Interviewer: We start with a 94-residue minibinder against a non-specific lipid-transfer protein from Zostera marina.

The target sequence is: MASFTSNTKMHRLSLFVVLLLATTYTASSFSCLGSLMSLISCQSYVTSQNNFPPPRSCCNAVTRLNARLTTTLLRQEACVCFKDYTSRMTNINDEKISSLPQACGLVLGFQIGTDINCTAIP

The starting binder is: QNELKDKLLDALMPVKNPQEVADLMEEFLKENGAAIVEQAGSEADAAKLRDLYRRFLKHLEKFKKSGGDDDDLYNEVVDLFEELFQFIAEKHSQ

This is the structural model for those sequences.
């Protein structure tokens, strides 16, 4: 599936227009709701107490989201979003949340969890 | 103050899989989509909303026909819904 978010269509645009488009792409806001919906396959995992690993669809979504969180600001906004969402839930397994990146084969270089300081995320 | 956002977040709590999310999205847009097109501030906005909604429904139908097991189709449905929701949320906050 081809993506139209690429900046490769620059053959008809002036430098000024290219810079405007680049700022709109780089200024794209984090979508909390969209991220939660894309991660929905993780919800049954993080609310369970069994020893099953995360579903493949959950890990695919985590990997895809991580690739989109390219700046400190985006990662901190994601942290705030997920902290707020999980605070509304009962039956959250804190250990599964904090270990989810590792369970999906990702190395983040920082900790995640339900009780972390989002402003400390690099 | 984001009443629509809070309503959707609460509705997501019992959801277990992408098919149930897609059903929720469809239900939400049936309840809200027509009113938002009527409240669009310009014909350009209304045309954009109708195009986004048409594309959302088309991708949603493809996702349902895939048995709800196509991650790429699911993400396309989510992306289109996000674009629709952000537009709806902006108009409600004005």
């Amino acid at each position: 599936m081809a993506s139209f978010t690429s900046n490769t269509k620059m053959h008809r645009l002036s430098l000024f227009v290219v810079l405007l488009l680049a700022t709109t792409y780089t200024a794209s806001s984090f979508s909390c709701l969209g991220s939660l919906m894309s991660l929905i396959s993780c919800q049954s995992y993080v609310t369970s107490q069994n020893n099953f690993p995360p579903p493949r669809s959950c890990c695919n979504a985590v990997t895809r989201l991580n690739a989109r969180l390219t700046t400190t600001l985006l990662r901190q906004e994601a942290c705030v979003c997920f902290k707020d969402y999980t605070s509304r839930m009962t039956n959250i397994n804190d250990e599964k949340i904090s270990s989810l990146p590792q369970a999906c084969g990702l190395v983040l270089g920082f900790q995640i969890g339900t009780d972390i300081n989002c402003t400390a995320i690099p | 103050q984001n009443e629509l956002k809070d309503k959707l977040l609460d509705a997501l709590m019992p959801v277990k899989n992408p098919q149930e999310v897609a059903d929720l999205m469809e239900e939400f847009l049936k309840e809200n989509g027509a009113a938002i097109v009527e409240q669009a501030g310009s014909e350009a906005d209304a045309a954009k909303l109708r195009d986004l909604y048409r594309r959302f429904l088309k991708h949603l139908e493809k996702f349902k026909k895939s048995g709800g097991d196509d991650d790429d189709l699911y993400n396309e449905v989510v992306d289109l819904f996000e674009e629709l929701f952000q537009f709806i949320a902006e108009k409600h906050s004005q």

How does it sit?

Designer: Its first, second and fourth helices meet a mostly helical face of the target. Binder Leu12, Val21, Met25, Tyr74, Val78 and Phe81 surround target Met37, with target Leu33, Ile40 and Tyr85 extending the hydrophobic patch. At the edge, binder Asp6 and Asp10 form salt bridges with target Arg88. All the structures and effects we discuss are computed predictions, not measurements.

Interviewer: Which direction does binding move with tyrosine 74 to asparagine plus glutamine 86 to glutamate?

Designer: Sharply downward, in the prediction. Binder Tyr74 lies against target Met37 and Ile40 and hydrogen-bonds to the Met37 backbone, while binder Gln86 only grazes the target. The mutant has no reliable placement. Losing the ring is a plausible cause, but the two mutations aren't separated.

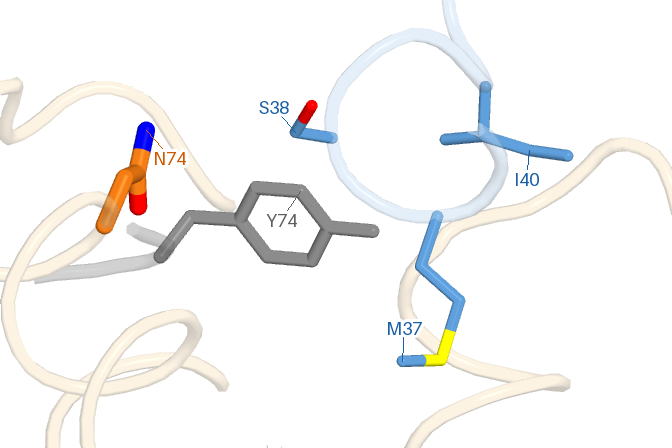
Tyrosine 74 to asparagine, overlaid on the earlier pose near target Met37, Ser38 and Ile40, with the old side chain gray, the new orange and the target blue. Throughout, dashed lines are the polar contacts of just the one model drawn; the text counts only contacts that most of the models share.

Interviewer: How do aspartate 10 to leucine and tyrosine 74 to methionine affect recognition?

Designer: Predicted recognition suffers badly, and the binder's position becomes uncertain. Leucine cannot keep the salt bridge to target Arg88. Methionine is hydrophobic but lacks tyrosine's ring and hydroxyl. Either loss could matter.

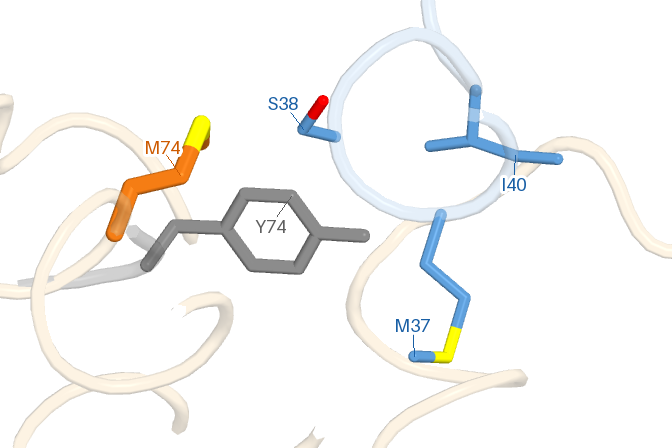
Tyrosine 74 to methionine, overlaid on the earlier pose beside target Met37, Ser38 and Ile40.

Interviewer: Before I order phenylalanine 85 to leucine, does it hurt binding?

Designer: Yes, modelled binding suffers greatly. Binder Phe85 rests on target Leu33, whereas leucine finds no lasting contact. The pose shifts: binder Leu12 trades target Met37 for Leu36, and binder Val78 leaves target Gly34. This is a lone mutation, and it suggests the larger ring helps hold the binder in register.

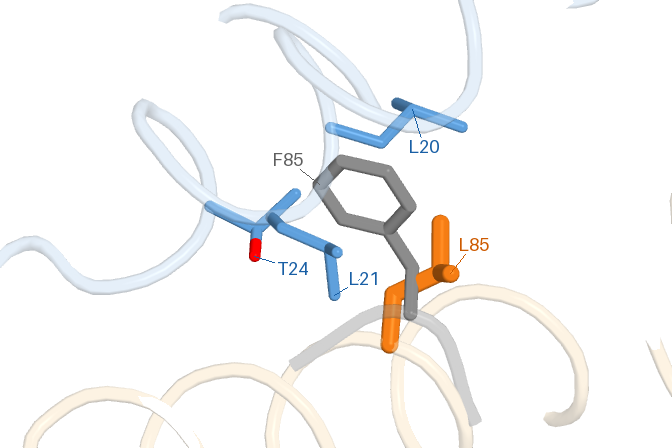
Phenylalanine 85 to leucine, with the old binder overlaid on the new pose and target Leu20, Leu21 and Thr24 drawn.

Interviewer: Does binding get worse or better with glutamate 76 to isoleucine and glutamate 82 to aspartate?

Designer: Much worse, most likely. Binder Glu82 hydrogen-bonds to target Ser31, and aspartate has less reach. Binder Glu76 has no regular target partner, though isoleucine there would replace a charge with a greasy group. With no dependable pose for the mutant, the contacts can't settle which matters.

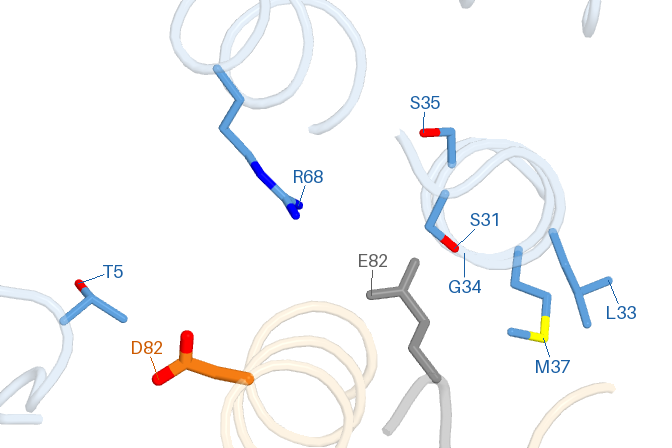
Glutamate 82 to aspartate, overlaid on the earlier pose near target Ser31, Leu33, Gly34 and Met37.

Interviewer: Should methionine 25 to phenylalanine with tyrosine 74 to proline bind worse than the current lead?

Designer: Yes, it should be far worse. Both original residues touch target Met37, and the mutant cannot be placed with confidence. Proline removes the ring and tends to disrupt helices. Every replacement of Tyr74 so far fares badly, though always alongside another mutation.

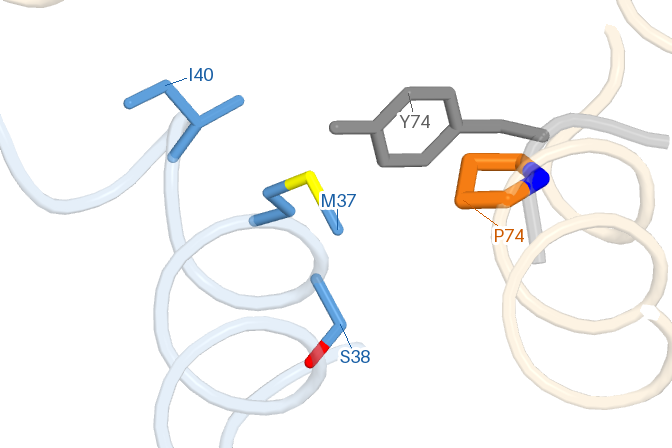
Tyrosine 74 to proline, overlaid on the earlier pose by target Met37, Ser38 and Ile40.

Interviewer: What is the expected outcome of lysine 16 to glutamate plus glutamate 76 to leucine?

Designer: Probably much diminished binding, again without a trustworthy pose. Binder Lys16, in a loop, only brushes target Ile40 and Ser44, so the contacts explain little. This is another poor result with a hydrophobic residue at binder position 76, but the charge reversal could also contribute.

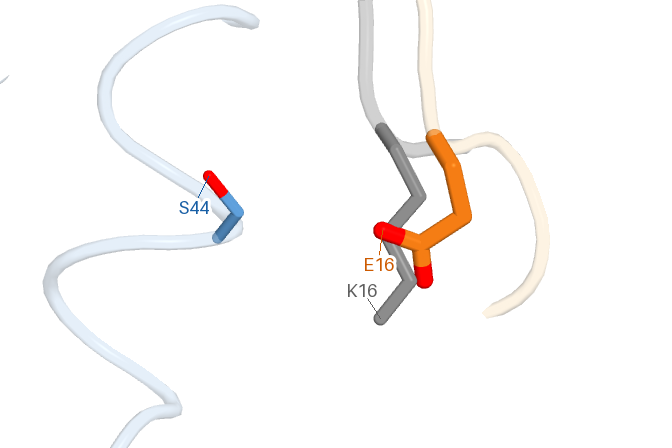
Lysine 16 to glutamate, overlaid on the earlier pose near target Ser44.

Interviewer: Which way does binding move with leucine 9 to isoleucine?

Designer: Upward, by prediction. In the binder's first helix, Leu9 touches target Tyr85; isoleucine keeps that contact and adds target Leu36. The two side chains are the same size, so the different branching probably fits this hydrophobic patch better. This mutant becomes the current lead.

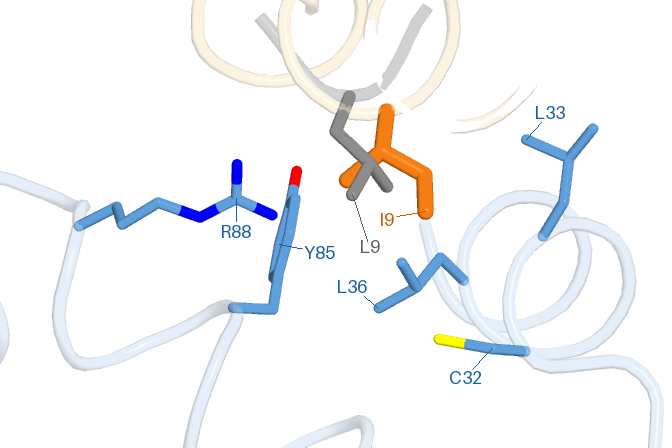
Leucine 9 to isoleucine among target Cys32, Leu33, Leu36, Tyr85 and Arg88.

Interviewer: Help me understand what lysine 5 to glutamate and aspartate 6 to arginine do to recognition.

Designer: Predicted recognition improves. Binder Lys5 only skims target Leu33, while glutamate lies against it and hydrogen-bonds to its backbone. Binder Asp6 has no steady partner in the current lead; arginine forms a salt bridge with target Asp84 and leans on target Arg88 despite their like charges. Binder Ile9 and Leu12 also gain contacts with target Leu33 and Leu36, respectively. The first helix seems better seated, and both mutations carry forward with shared credit.

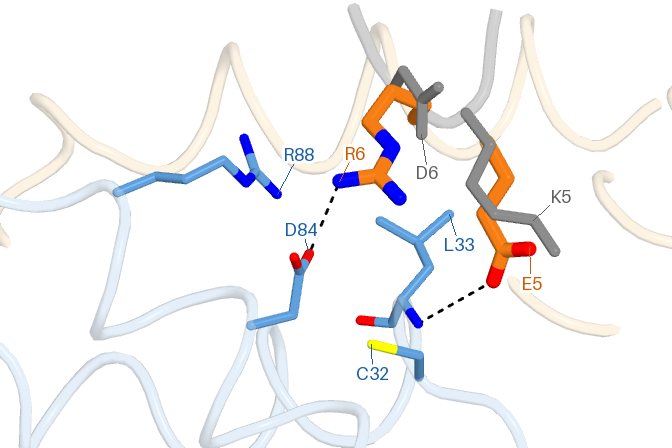
Lysine 5 to glutamate and aspartate 6 to arginine beside target Cys32, Leu33, Asp84 and Arg88.

Interviewer: Would valine 78 to alanine with aspartate 79 to asparagine hurt binding?

Designer: Yes, severely, according to the prediction. Binder Val78 touches target Met37, and binder Asp79 forms a salt bridge with target Arg64. Neither replacement keeps a stable contact. Alanine is presumably too short, and asparagine lacks the charge, so the fourth helix loses two kinds of grip at once.

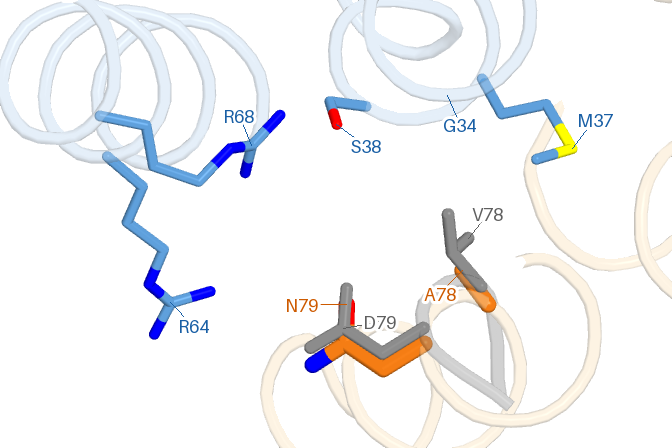
Valine 78 to alanine and aspartate 79 to asparagine opposite target Gly34, Met37, Ser38, Arg64 and Arg68.

Interviewer: Is binding worse or better with lysine 16 to asparagine?

Designer: Most likely neither. Lysine grazes target Ile40, and asparagine grazes Ile40 and Ser44. This loop position apparently doesn't need its positive charge. The current lead stays.

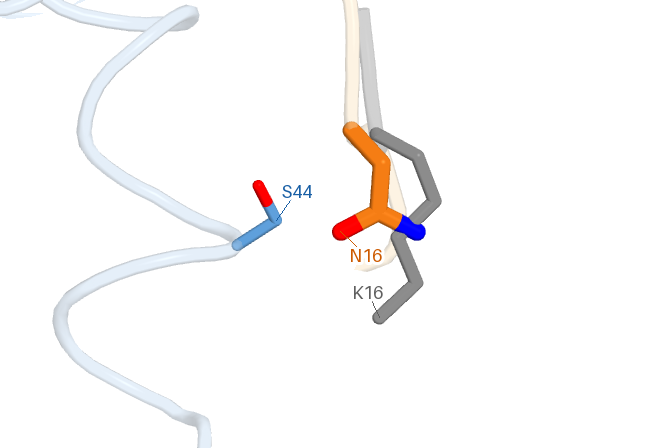
Lysine 16 to asparagine near target Ser44.

Interviewer: We're deciding what to keep. Should glutamate 5 to tyrosine plus proline 18 to leucine bind worse than the current lead?

Designer: Yes, far worse is the expectation. Tyrosine loses the hydrogen bond to the target Leu33 backbone, and leucine makes only glancing contact with target Ile40, where proline sits snugly. Binder Ile9 and Leu12 both lose target Leu36. Larger side chains seem to loosen the fit here, though either could be responsible.

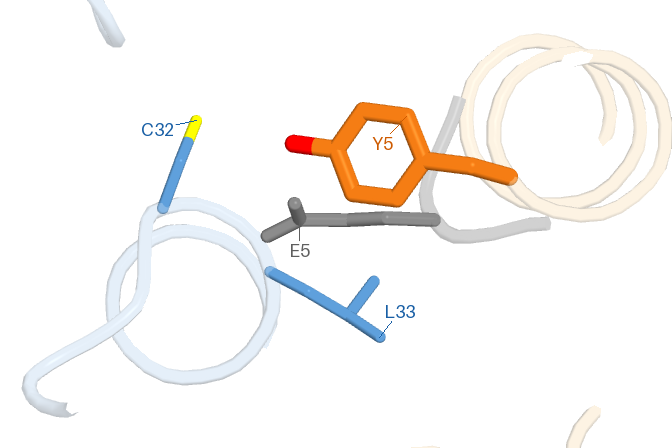
Glutamate 5 to tyrosine beside target Cys32 and Leu33.

Interviewer: What should we expect from methionine 25 to phenylalanine with glutamate 82 to glutamine?

Designer: Probably diminished binding. Phenylalanine still touches target Met37. Glutamine stays against target Ser31 but loses the hydrogen bond, and binder Asp71 loses its bond to target Asn60. Those polar losses may explain the decline, although the bulkier ring could play a part.

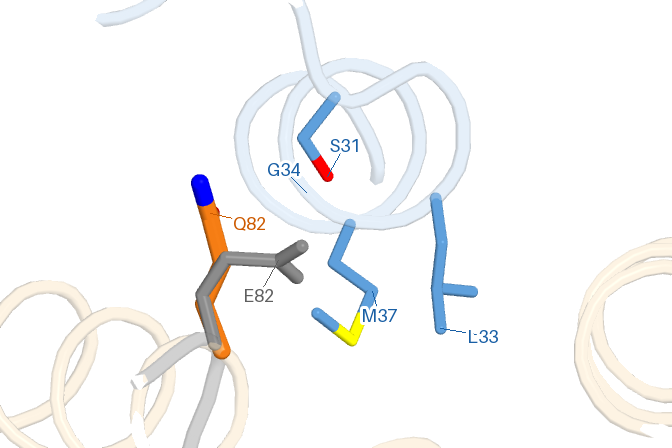
Glutamate 82 to glutamine near target Ser31, Leu33, Gly34 and Met37.

Interviewer: Where does binding go with isoleucine 9 to leucine and glutamate 90 to threonine?

Designer: Downward, as modelled. Leucine keeps target Cys32, Leu33 and Tyr85 but loses Leu36. Binder Leu12 also slips off target Tyr85, and a few new contacts elsewhere don't appear to compensate. Binder position 90 has no lasting contact either way. That fits the earlier gain from isoleucine alone.

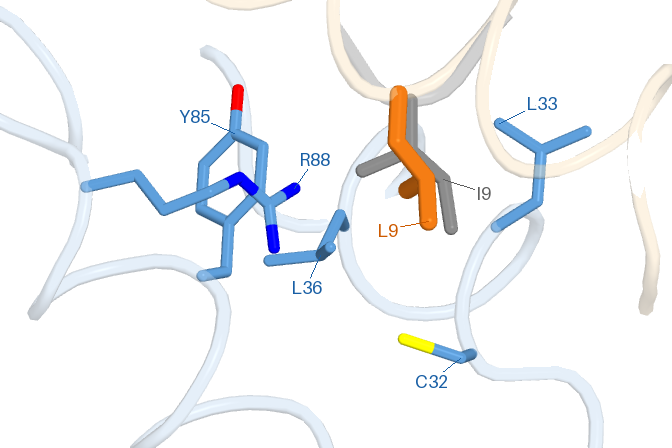
Isoleucine 9 to leucine among target Cys32, Leu33, Leu36, Tyr85 and Arg88.

Interviewer: How is recognition affected by aspartate 71 to histidine and asparagine 75 to tryptophan?

Designer: It looks essentially the same in the prediction. Binder Asn75 touches only target Arg64, whereas tryptophan spreads across target Ser38, Asn60, Ala61 and Arg64 and hydrogen-bonds to the Ser38 backbone. But histidine drops the bond to target Asn60, and binder Leu12 loses its hold on target Tyr85. Gains and losses may cancel, and neither mutation is kept.

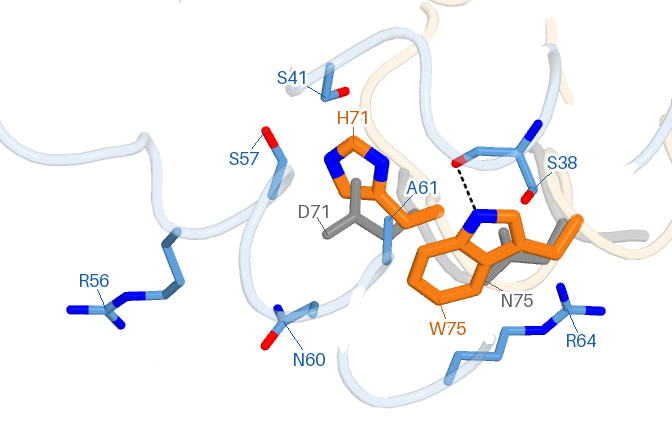
Aspartate 71 to histidine and asparagine 75 to tryptophan near target Ser38, Ser57, Asn60, Ala61 and Arg64.

Interviewer: Before methionine 13 to lysine goes on the order sheet, does it hurt binding?

Designer: No, it's predicted to be essentially neutral. Lysine keeps the backbone hydrogen bond to target Gln43, and its long chain still lies along target Tyr85 and Met89. Packing against target Arg88 gives way to a nearby like charge, apparently at little net cost. The current lead keeps methionine.

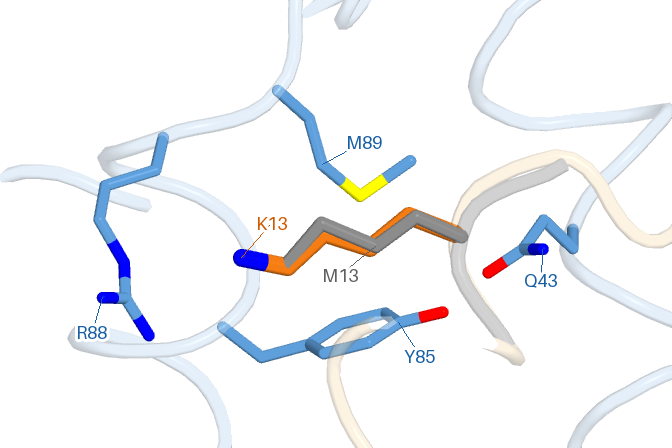
Methionine 13 to lysine beside target Gln43, Tyr85, Arg88 and Met89.

Interviewer: Does binding get worse or better with alanine 34 to glycine and asparagine 75 to glutamine?

Designer: Better, most likely. Glutamine, one carbon longer, keeps target Arg64, reaches target Arg68 and hydrogen-bonds to target Ser38. The salt bridge with Arg64 passes from binder Asp79 to Asp72. Binder position 34 sits in a loop with no steady target contact, so glutamine is the more obvious explanation, though it isn't tested alone. Both mutations join the current lead.

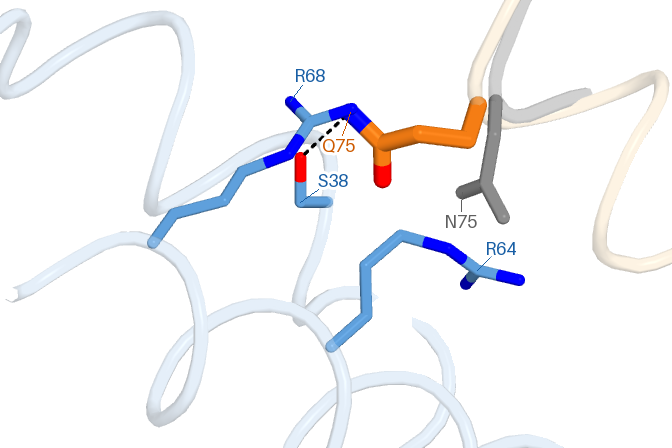
Asparagine 75 to glutamine beside target Ser38, Arg64 and Arg68.

Interviewer: Should methionine 13 to lysine together with lysine 16 to asparagine bind worse than the current lead?

Designer: No, it should be about the same. Lys13 again keeps its contacts with target Gln43, Tyr85 and Met89, and Asn16 merely brushes target Ile40. Each is neutral separately, and the pair isn't adopted either.

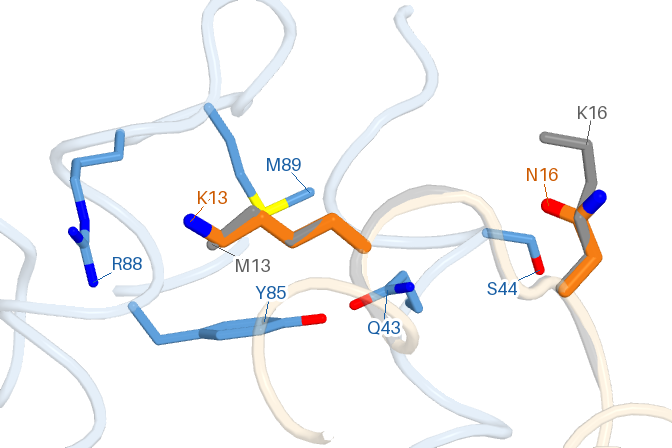
Methionine 13 to lysine and lysine 16 to asparagine near target Gln43, Ser44, Tyr85, Arg88 and Met89.

Interviewer: What is the expected outcome of asparagine 17 to threonine plus glutamate 82 to aspartate?

Designer: Probably unchanged binding, so the current lead stands. Either residue at binder position 17 only skims target Ile40. Aspartate loses some packing against target Ser31 but keeps the hydrogen bond that glutamine loses. That casts suspicion on isoleucine 76 in the earlier mutant containing Asp82, although the background differs.

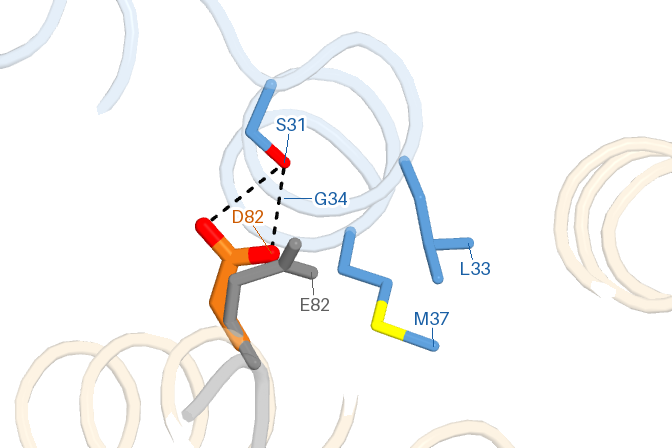
Glutamate 82 to aspartate near target Ser31, Leu33, Gly34 and Met37.

Interviewer: Which design comes out best overall?

Designer: The one carrying Glu5, Arg6, Ile9, Gly34 and Gln75. It is predicted to bind far better than the start, with a confidently modelled interface.

Its sequence is: QNELERKLIDALMPVKNPQEVADLMEEFLKENGGAIVEQAGSEADAAKLRDLYRRFLKHLEKFKKSGGDDDDLYQEVVDLFEELFQFIAEKHSQ

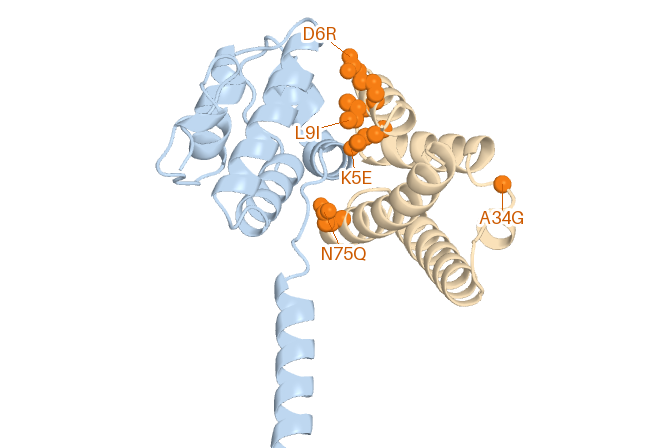
The final complex, with the target pale blue, the binder pale orange and side chains that differ from the start as orange spheres.

Interviewer: So what does this target want from a binder?

Designer: The predictions favor close hydrophobic cover of target Leu33, Leu36, Met37, Ile40 and Tyr85. On the binder, that means isoleucine at 9, the ring of Phe85, and probably Tyr74, Val78 and Pro18, supported by Leu12, Val21, Met25 and Phe81.

Around that core, they favor acidic binder residues: Asp10 facing target Arg88, Asp72 and Asp79 facing target Arg64 and Arg68, and glutamate or aspartate at 82 for target Ser31. Binder Gln75 bonds to target Ser38, and the binder backbone at 12, 13 and 15 engages target Gln43. Glu5 and Arg6 are favored as a pair, though the final model retains their packing without their earlier polar bonds.

Binder positions 13, 16 and 17 tolerate some change. The predictions argue against shrinking Phe85 and, less certainly because the mutations come in pairs, against replacing Tyr74, trimming Val78, neutralizing the interface acids, adding bulk at 5 or 18, or making position 76 hydrophobic.